A surface that mixes arginines with greasy side chains poses an awkward problem for a binder, which has to cover the nonpolar parts while leaving the charges in water or giving them partners. This site on a PilZ domain-containing protein from Nitrospiraceae is such a surface, formed by a helical stretch and a loop near the N-terminus. The binder is a 68-residue minibinder that presents two helices to it.

Target sequence: MAPDTPTSKPSARDRRAYFRVNTVLPISIQAETDTTEGEFIEKSVNISGGGMSVTVNVAYRPDDVLSITLILPDQVTFKTYAEVLWLDPLPYHAGTYRLHARFVRMNTQNQELLIRHILGFQRSRLENHYSA

Starting binder: SEELLRRYDELMEEYLAFRRRFREFLEEFLAAVAEEDGDEEEARRRAEAIFDAQDERYFDRFEAILQQ

Structure prediction before any mutation:
């Protein structure tokens, strides 16, 4: 955690994390200006309505804008942009970082789609809990 | 249980409807403030404070279901 690395103060929604989930999804991450087709790799991601964190092998810099594509359940491709907030180097894993980013340029339709899927992931965990 | 999942689904749809209504309200409210040369930043802060209070109540209601 980097207590002196704020890009903006969190809103009440961002700080509460009630709609923050950990899940494994195919994800492609690349620089905003990179027009090549990115490779999808299944990764463990932490996602909220306002941002995400994920392990990466590139030392992105704060304020870099990344193009992020997620494959959500039911083959829904979700393309968005995220601004890098900070990276945490992982202990004993040289060249590996935990990327923390906030979503930017999110239109209304994409925000609703994202929130709906986050609530759906939360629902699935509730369903599995009572089905086990 | 199946009842808990139904309660969750109802709450989820209620929350998503609330978010849509608030966004529509905010767009109309800020447009009106701008048309009158009002302080849009102050208006947004006040509207967002109202949203945050309601958002917190929704979070609590979701948490109550999840803790069953």

All structures here, and every gain or loss in binding, are computed predictions that no experiment has checked. Mutations are always in the binder, and each variant is built on and compared with the best design so far, called the parent sequence.

## Positions 8, 13 and 55

What do Tyr8→Phe, Glu13→Pro and Asp55→Gln do together? The variant is far less likely to bind, by the model, which cannot place it reliably. Phenylalanine lacks the hydroxyl with which Tyr8 hydrogen-bonds to the target's Gln122 and Leu119 backbone. Proline gives up a salt bridge to target Arg116 and may distort the first helix. Either could be responsible, while Asp55 has no steady contact to lose.

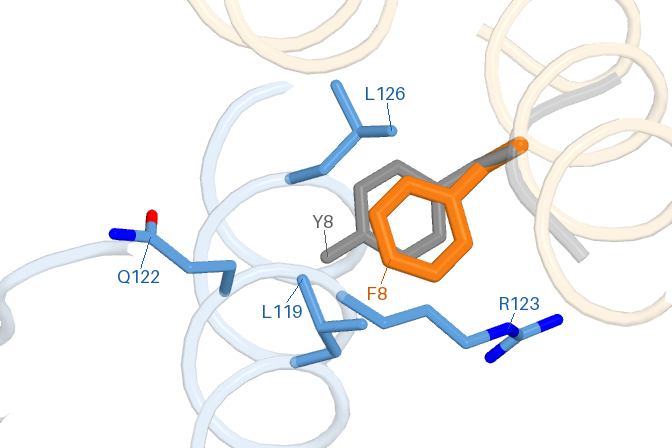
Tyr8→Phe beside target Leu119, Gln122, Arg123 and Leu126, with the old side chain in gray, the new in orange and target residues in blue. The close-ups each come from a single predicted structure, whose polar contacts are dashed; only those that persist from model to model count as bonds in the text.

## Methionine at 19

How does Arg19→Met fare in the first helix? It comes out behind in the prediction. Methionine removes a positive charge near the target's Arg13, stays against its Ile115 and reaches its Gln111, but the pose shifts. These contacts do not explain the setback.

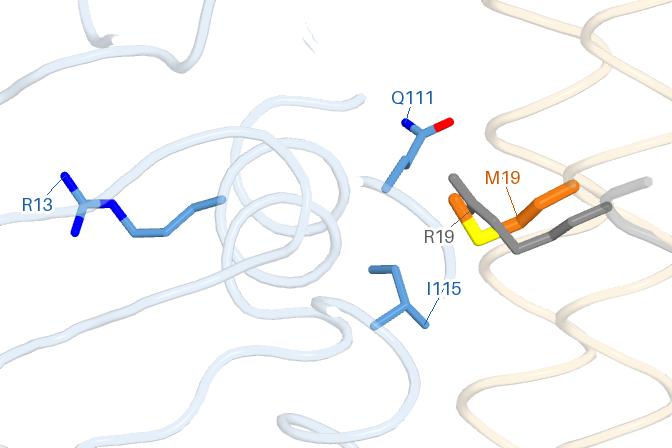
Arg19→Met with target Arg13, Gln111 and Ile115.

## Three nonpolar side chains

What follows from Asp9→Met, Asp55→Trp and Leu66→Met? Predicted binding falls sharply, and the binder docks differently. Position 9 trades its salt bridge with target Arg123 for contact with the target's Tyr18. Trp55 finds target Phe19 and Gln122, while position 66 moves from target Gln122 and Leu126 to the stretch from Glu112 to Leu119. The added grease may encourage a different, poorer fit.

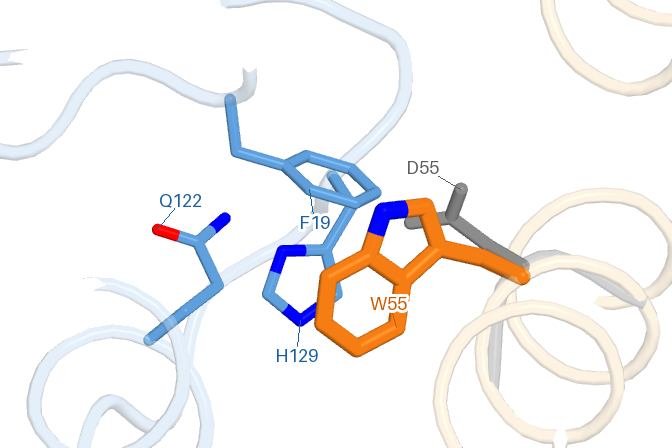
Asp55→Trp near target Phe19, Gln122 and His129, with the old binder laid onto the new pose.

## Amides and a hydroxyl

What about Glu48→Gln, Asp55→Asn and Phe59→Tyr, all in the second helix? This variant comes out ahead in the prediction and becomes the parent sequence, with all three mutations carried forward. Tyr59 keeps the ring contact with target Tyr18 and Phe19. Where the acids had no steady partners, Gln48 brushes target Arg15, and Asn55 grazes that arginine and both rings. The binder's Asp52 and Glu56 also gain contact with target Arg15 and Tyr18, respectively. The helix seems to settle better against the loop, though no single mutation can be credited.

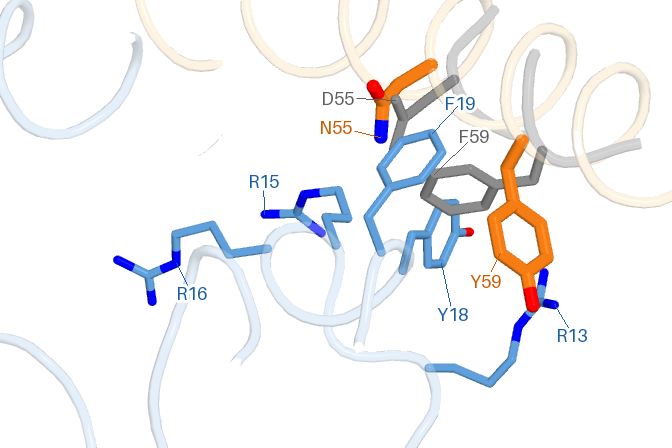
Phe59→Tyr and Asp55→Asn with target Arg13, Arg15, Arg16, Tyr18 and Phe19.

## Two histidines and an asparagine

Where do Tyr15→His, Tyr59→Asn and Gln68→His lead? The model finds binding much less likely. Position 15 loses target Phe19 and only skims target Leu119, position 59 loses target Tyr18, and the terminal residue drops its backbone hydrogen bond to target Tyr130. Smaller polar side chains probably cover this nonpolar patch less well than the tyrosines.

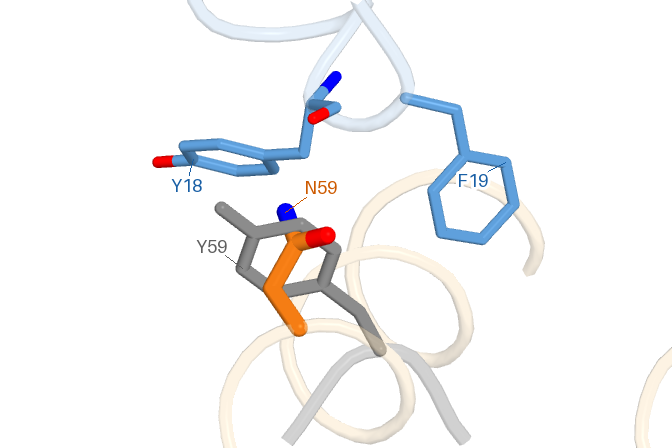
Tyr59→Asn beside target Tyr18 and Phe19.

## The N-terminus

Does Ser1→Ala matter? The prediction is essentially unchanged, so the parent sequence stays. Alanine rests against target Tyr130, which serine only grazes, but a small contact at the chain's end appears to count for little.

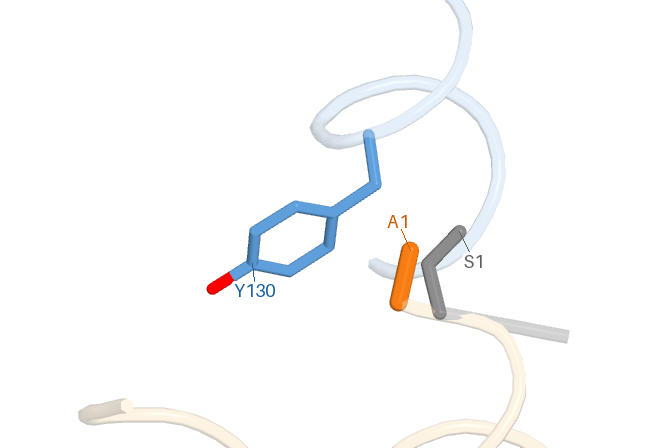
Ser1→Ala beside target Tyr130.

## Positions 16, 23 and 52

How do Leu16→Ala, Arg23→Glu and Asp52→Tyr perform? They land far behind the parent sequence in the prediction, with a shifted pose. Alanine no longer reaches target Arg116, Glu23 has only slight contact with target Thr108, and Tyr52 meets target Ala17 in place of a salt bridge to its Arg15. The cost may be shared across both helices.

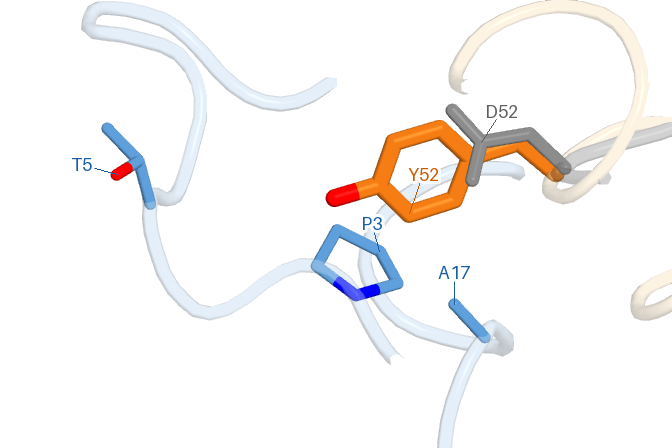
Asp52→Tyr near target Pro3, Thr5 and Ala17, with the old binder laid onto the new pose.

## Positions 9, 16 and 52

What is the effect of Asp9→Glu, Leu16→Ile and Asp52→Ala? By the model, the variant is less likely to bind. Glu9 preserves the salt bridge to target Arg123, and Ile16 touches target Ile115 as well as Arg116. Ala52, however, cannot pair with target Arg15, and the binder's Glu56 and Tyr59 both leave target Tyr18. A looser hold on the loop is a plausible cause.

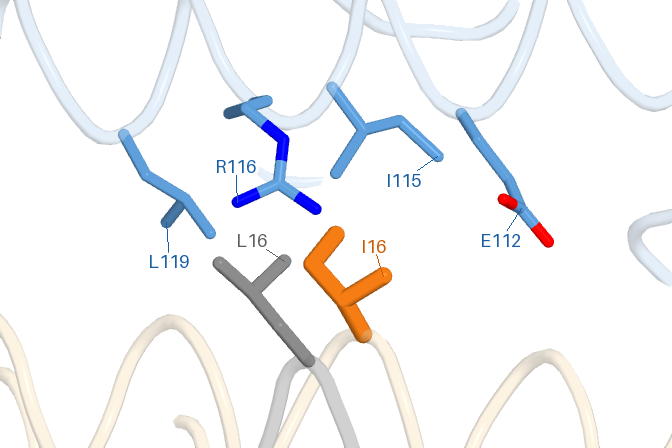
Leu16→Ile among target Glu112, Ile115, Arg116 and Leu119.

## Positions 1, 55 and 59

What happens when Ser1→Ala joins Asn55→Asp and Tyr59→Asn? The combination trails in the prediction. Ala1 again meets target Tyr130, but Asp55 keeps only a glancing contact with target Phe19, and Asn59 loses target Tyr18. Since the alanine is neutral alone, suspicion falls on the two mutations facing the loop.

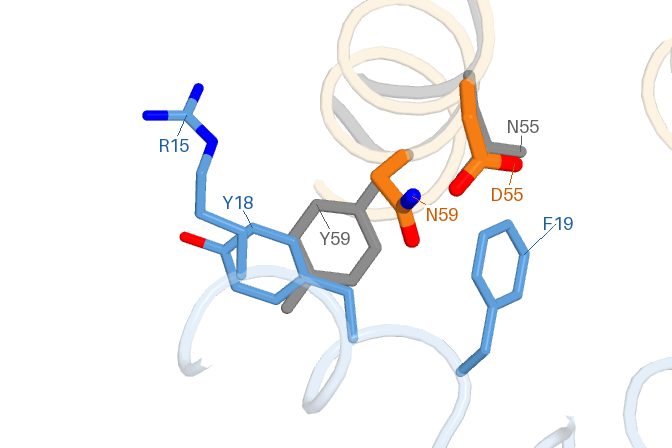
Tyr59→Asn and Asn55→Asp with target Arg15, Tyr18 and Phe19.

## Two tryptophans and a glutamine

What comes of Leu5→Trp, Arg23→Gln and Asn55→Trp? Binding becomes far less likely in the model, and no dependable pose emerges. In the parent sequence, Leu5 nestles against target Arg123, Leu126 and Glu127, Arg23 meets target Thr108, and Asn55 skims the loop. The tryptophans may be too bulky, but without a pose that remains a guess.

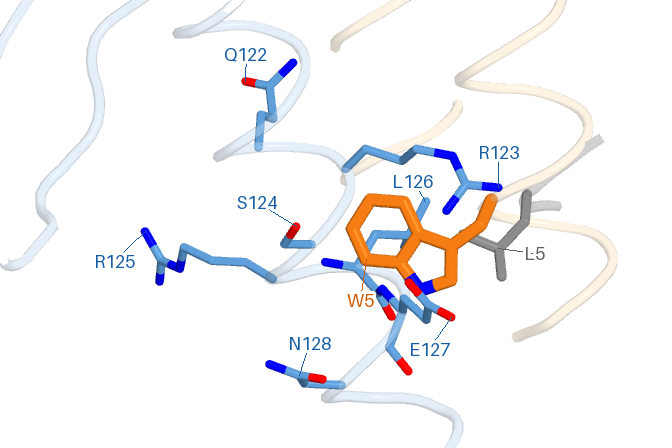
Leu5→Trp near target residues Gln122 to Asn128, with the variant laid onto the earlier design's pose.

## Three aromatic positions

How does the binder respond to Tyr8→Glu, Tyr59→Arg and Phe62→Tyr? It drops far behind in the prediction, with no trustworthy placement. Charged side chains replace the rings lying against target Leu126 and against the target's Tyr18 and Phe19. Position 62 also brings a hydroxyl toward target Phe19 and Leu119. Burying so much polarity is likely to be costly.

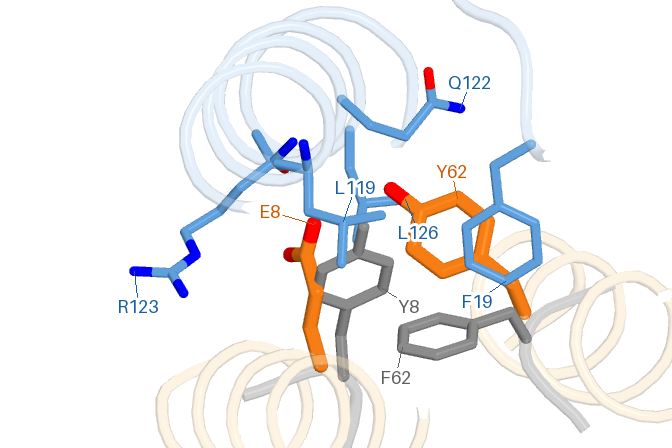
Tyr8→Glu and Phe62→Tyr with target Phe19, Leu119, Gln122, Arg123 and Leu126.

## Glutamine at 12

What does Met12→Gln do by itself? The variant is much less likely to bind, by the model, and its position on the target is unresolved. Met12 lies against target Leu119 and Arg116 in the middle of the interface. Glutamine is similar in length, so the likely trouble is its amide, which would have to shed water beside a leucine that offers no hydrogen bond from its side chain.

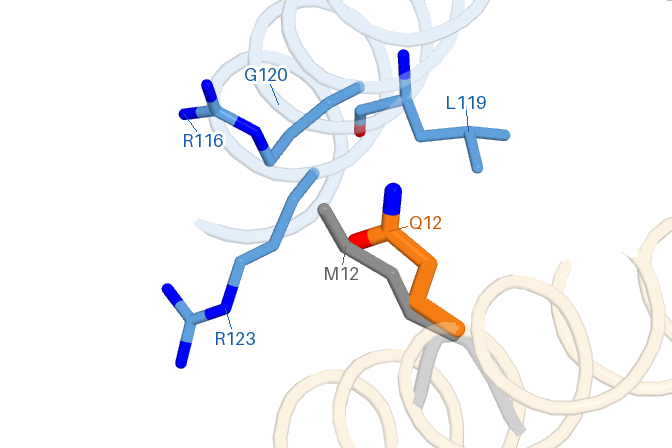
Met12→Gln near target Arg116, Leu119, Gly120 and Arg123, with the variant laid onto the earlier design's pose.

## Glycine at 56

What does Glu56→Gly change? The prediction comes out about level, and the mutation is not kept. Position 56 leaves target Tyr18 and just brushes the target's Arg16, while binder Asp52 loses target Arg15. New contacts from the first helix to target Ile115 and Glu112 may compensate.

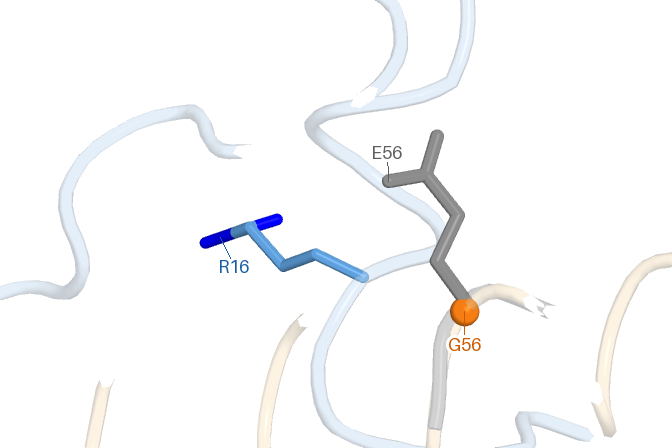
Glu56→Gly near target Arg16, with the old binder laid onto the new pose.

## Positions 4, 8 and 52

How do Leu4→Ile, Tyr8→His and Asp52→Ser compare? They are predicted to bind far less readily. Ile4 keeps target Tyr130 and adds its Leu126. His8 still hydrogen-bonds to target Gln122 but misses the backbone of target Leu119, and Ser52 has no steady partner. Histidine may be too short to replace tyrosine, although the lost pairing with target Arg15 could contribute.

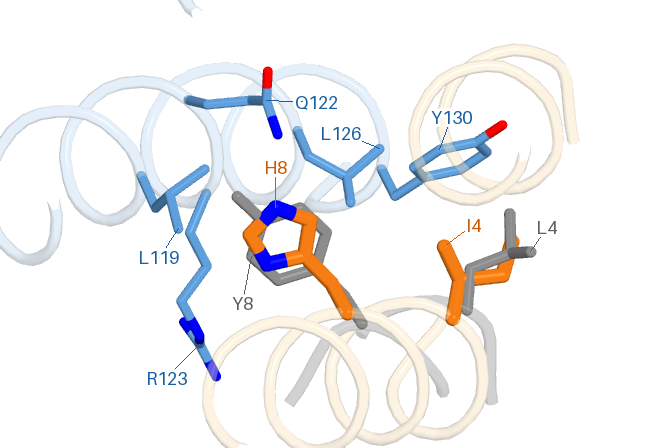
Tyr8→His and Leu4→Ile with target Leu119, Gln122, Arg123, Leu126 and Tyr130.

## Branched side chains and a tryptophan

What results from Leu5→Ile, Gln48→Trp and Leu66→Val? The model puts this variant behind. Ile5 loses target Arg123, Val66 loses target Leu126, and Trp48 gives up a light touch on target Arg15. Leucine probably fills positions 5 and 66 better than these beta-branched residues, which also suit helices less.

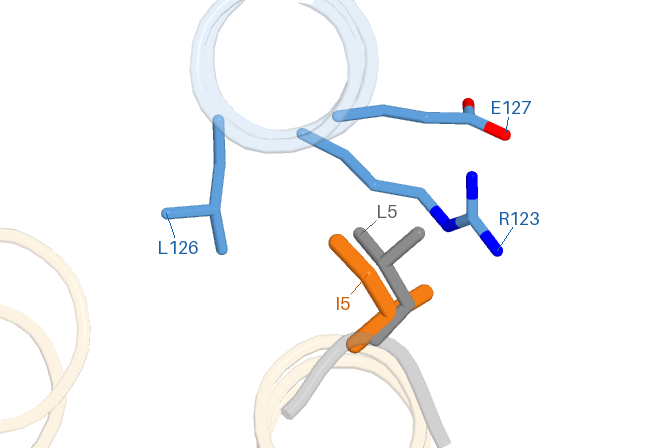
Leu5→Ile beside target Arg123, Leu126 and Glu127.

## Positions 8, 56 and 62

What if Tyr8→Gln comes with Glu56→Phe and Phe62→Met? The predicted chance of binding drops steeply, and the model settles on no convincing pose. The variant removes the rings that meet target Leu126 and Phe19 while adding one where glutamate faces target Tyr18. The new ring apparently cannot make up for the others.

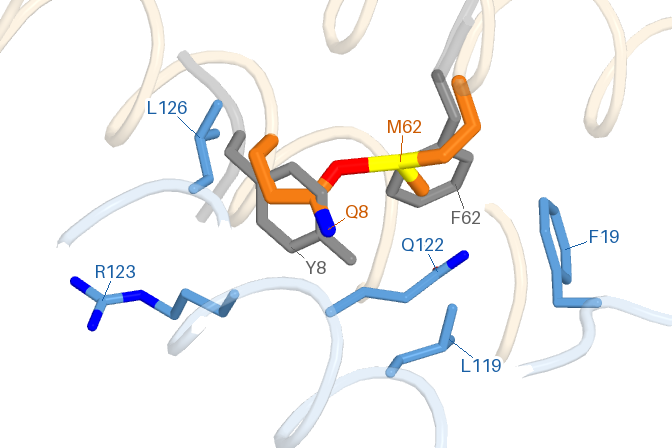
Tyr8→Gln and Phe62→Met with target Phe19, Leu119, Gln122, Arg123 and Leu126.

## Two phenylalanines and a glutamate

How do Tyr15→Phe, Leu16→Glu and Asn55→Phe turn out? They fall a long way behind in the prediction. Glu16 forms a salt bridge with target Arg116, and both phenylalanines reach target Ile115, but the pose shifts. Position 15 leaves target Phe19, binder Tyr8 loses target Gln122, and binder Arg19 approaches the like charge of target Arg116. The local gains seem to come at the expense of the overall fit.

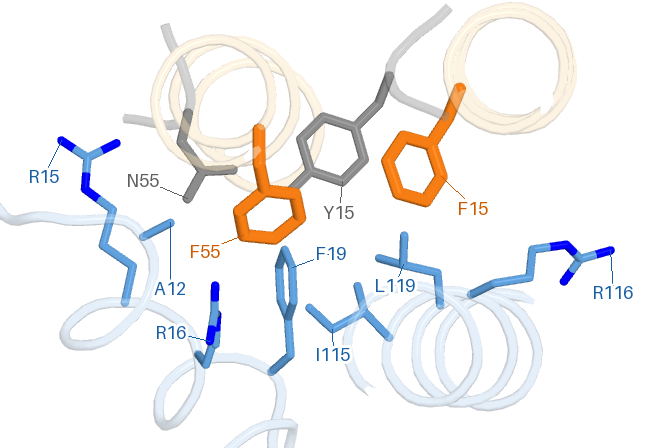
Tyr15→Phe and Asn55→Phe with target Ala12, Arg15, Arg16, Phe19, Ile115, Arg116 and Leu119.

## Glutamine at 8

What does Tyr8→Gln do alone? It leaves the binder far less likely to bind, by the model. The pose shifts and glutamine retains only target Arg123, losing target Leu126 and the hydrogen bonds to the target's Gln122 and Leu119 backbone. This isolates position 8 and suggests that it needs both tyrosine's ring and the reach of its hydroxyl, consistent with every other replacement tried there.

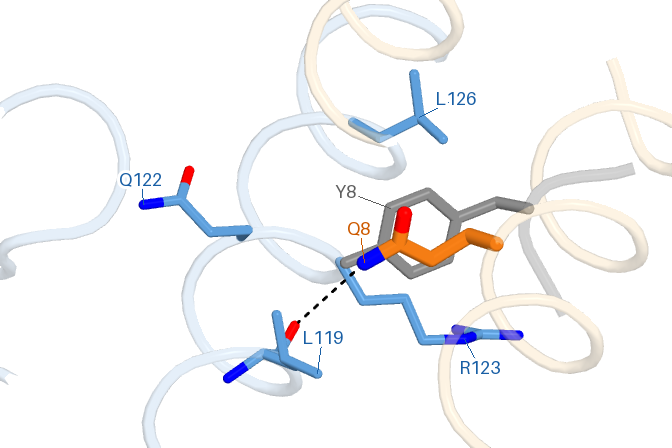
Tyr8→Gln with target Leu119, Gln122, Arg123 and Leu126.

## Asparagine at 23

What does Arg23→Asn do at the edge of the interface? The variant is more likely to bind, by the model, and becomes the parent sequence. Asparagine keeps the contact with target Thr108. Nearby, binder Tyr15 and Leu16 gain target Ile115 and binder Arg20 meets target Glu112, while binder Met12 lets go of target Arg116. A short neutral side chain may let the helix settle, though similar contacts appear in variants that do not improve. Glutamate and glutamine here came only alongside other mutations, so they cannot test the idea.

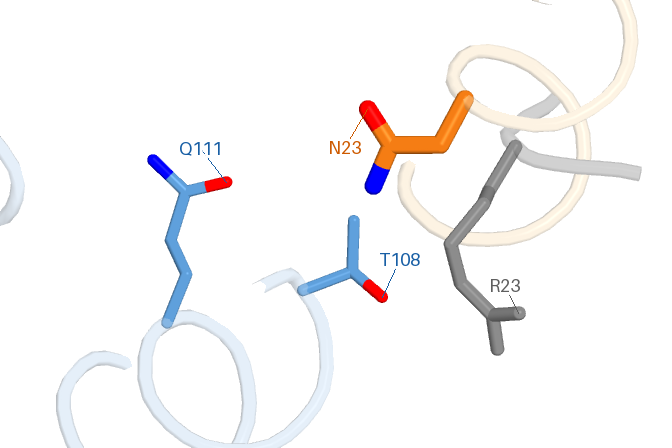
Arg23→Asn beside target Thr108 and Gln111.

## What the target wants

The best design carries Arg23→Asn, Glu48→Gln, Asp55→Asn and Phe59→Tyr. It comes out far ahead of the start in the prediction, with a confidently modelled interface.

Final binder: SEELLRRYDELMEEYLAFRRRFNEFLEEFLAAVAEEDGDEEEARRRAQAIFDAQNERYYDRFEAILQQ

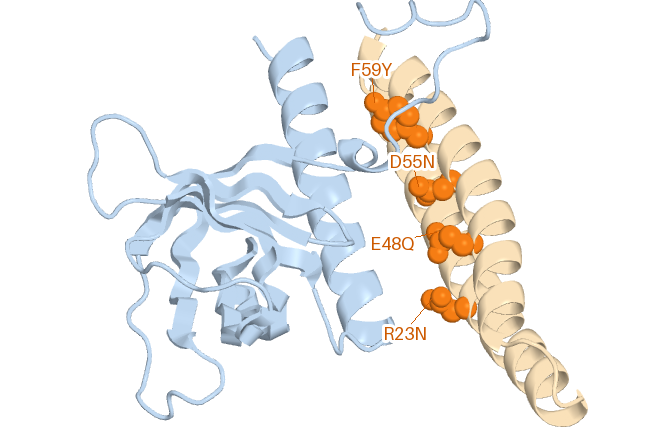
The final complex, with the target in pale blue, the binder in pale orange and side chains that differ from the start as orange spheres.

The predictions favor a nonpolar core around the target's Phe19, Ile115, Leu119 and Leu126. The clearest needs in the binder are tyrosine at 8, for its ring and hydrogen bonds, and a nonpolar side chain such as methionine at 12. Combined mutations give weaker support for aromatics at 15, 59 and 62 and leucines at 5 and 66.

Around that core, the favored design pairs binder Asp9, Glu13 and Arg20 with target Arg123, Arg116 and Glu112. Binder Glu56 and Asp60 pair with target Arg13, although position 56 tolerates glycine in an earlier parent sequence. The model also favors arginine over methionine at binder position 19, where it ends up hydrogen-bonded to target Gln111, and asparagine over arginine at 23.

By these predictions, the things to avoid are replacing Tyr8, making the core more polar, and putting a bulky aromatic at 55. An extra contact or salt bridge is a poor trade if it moves the helices out of place.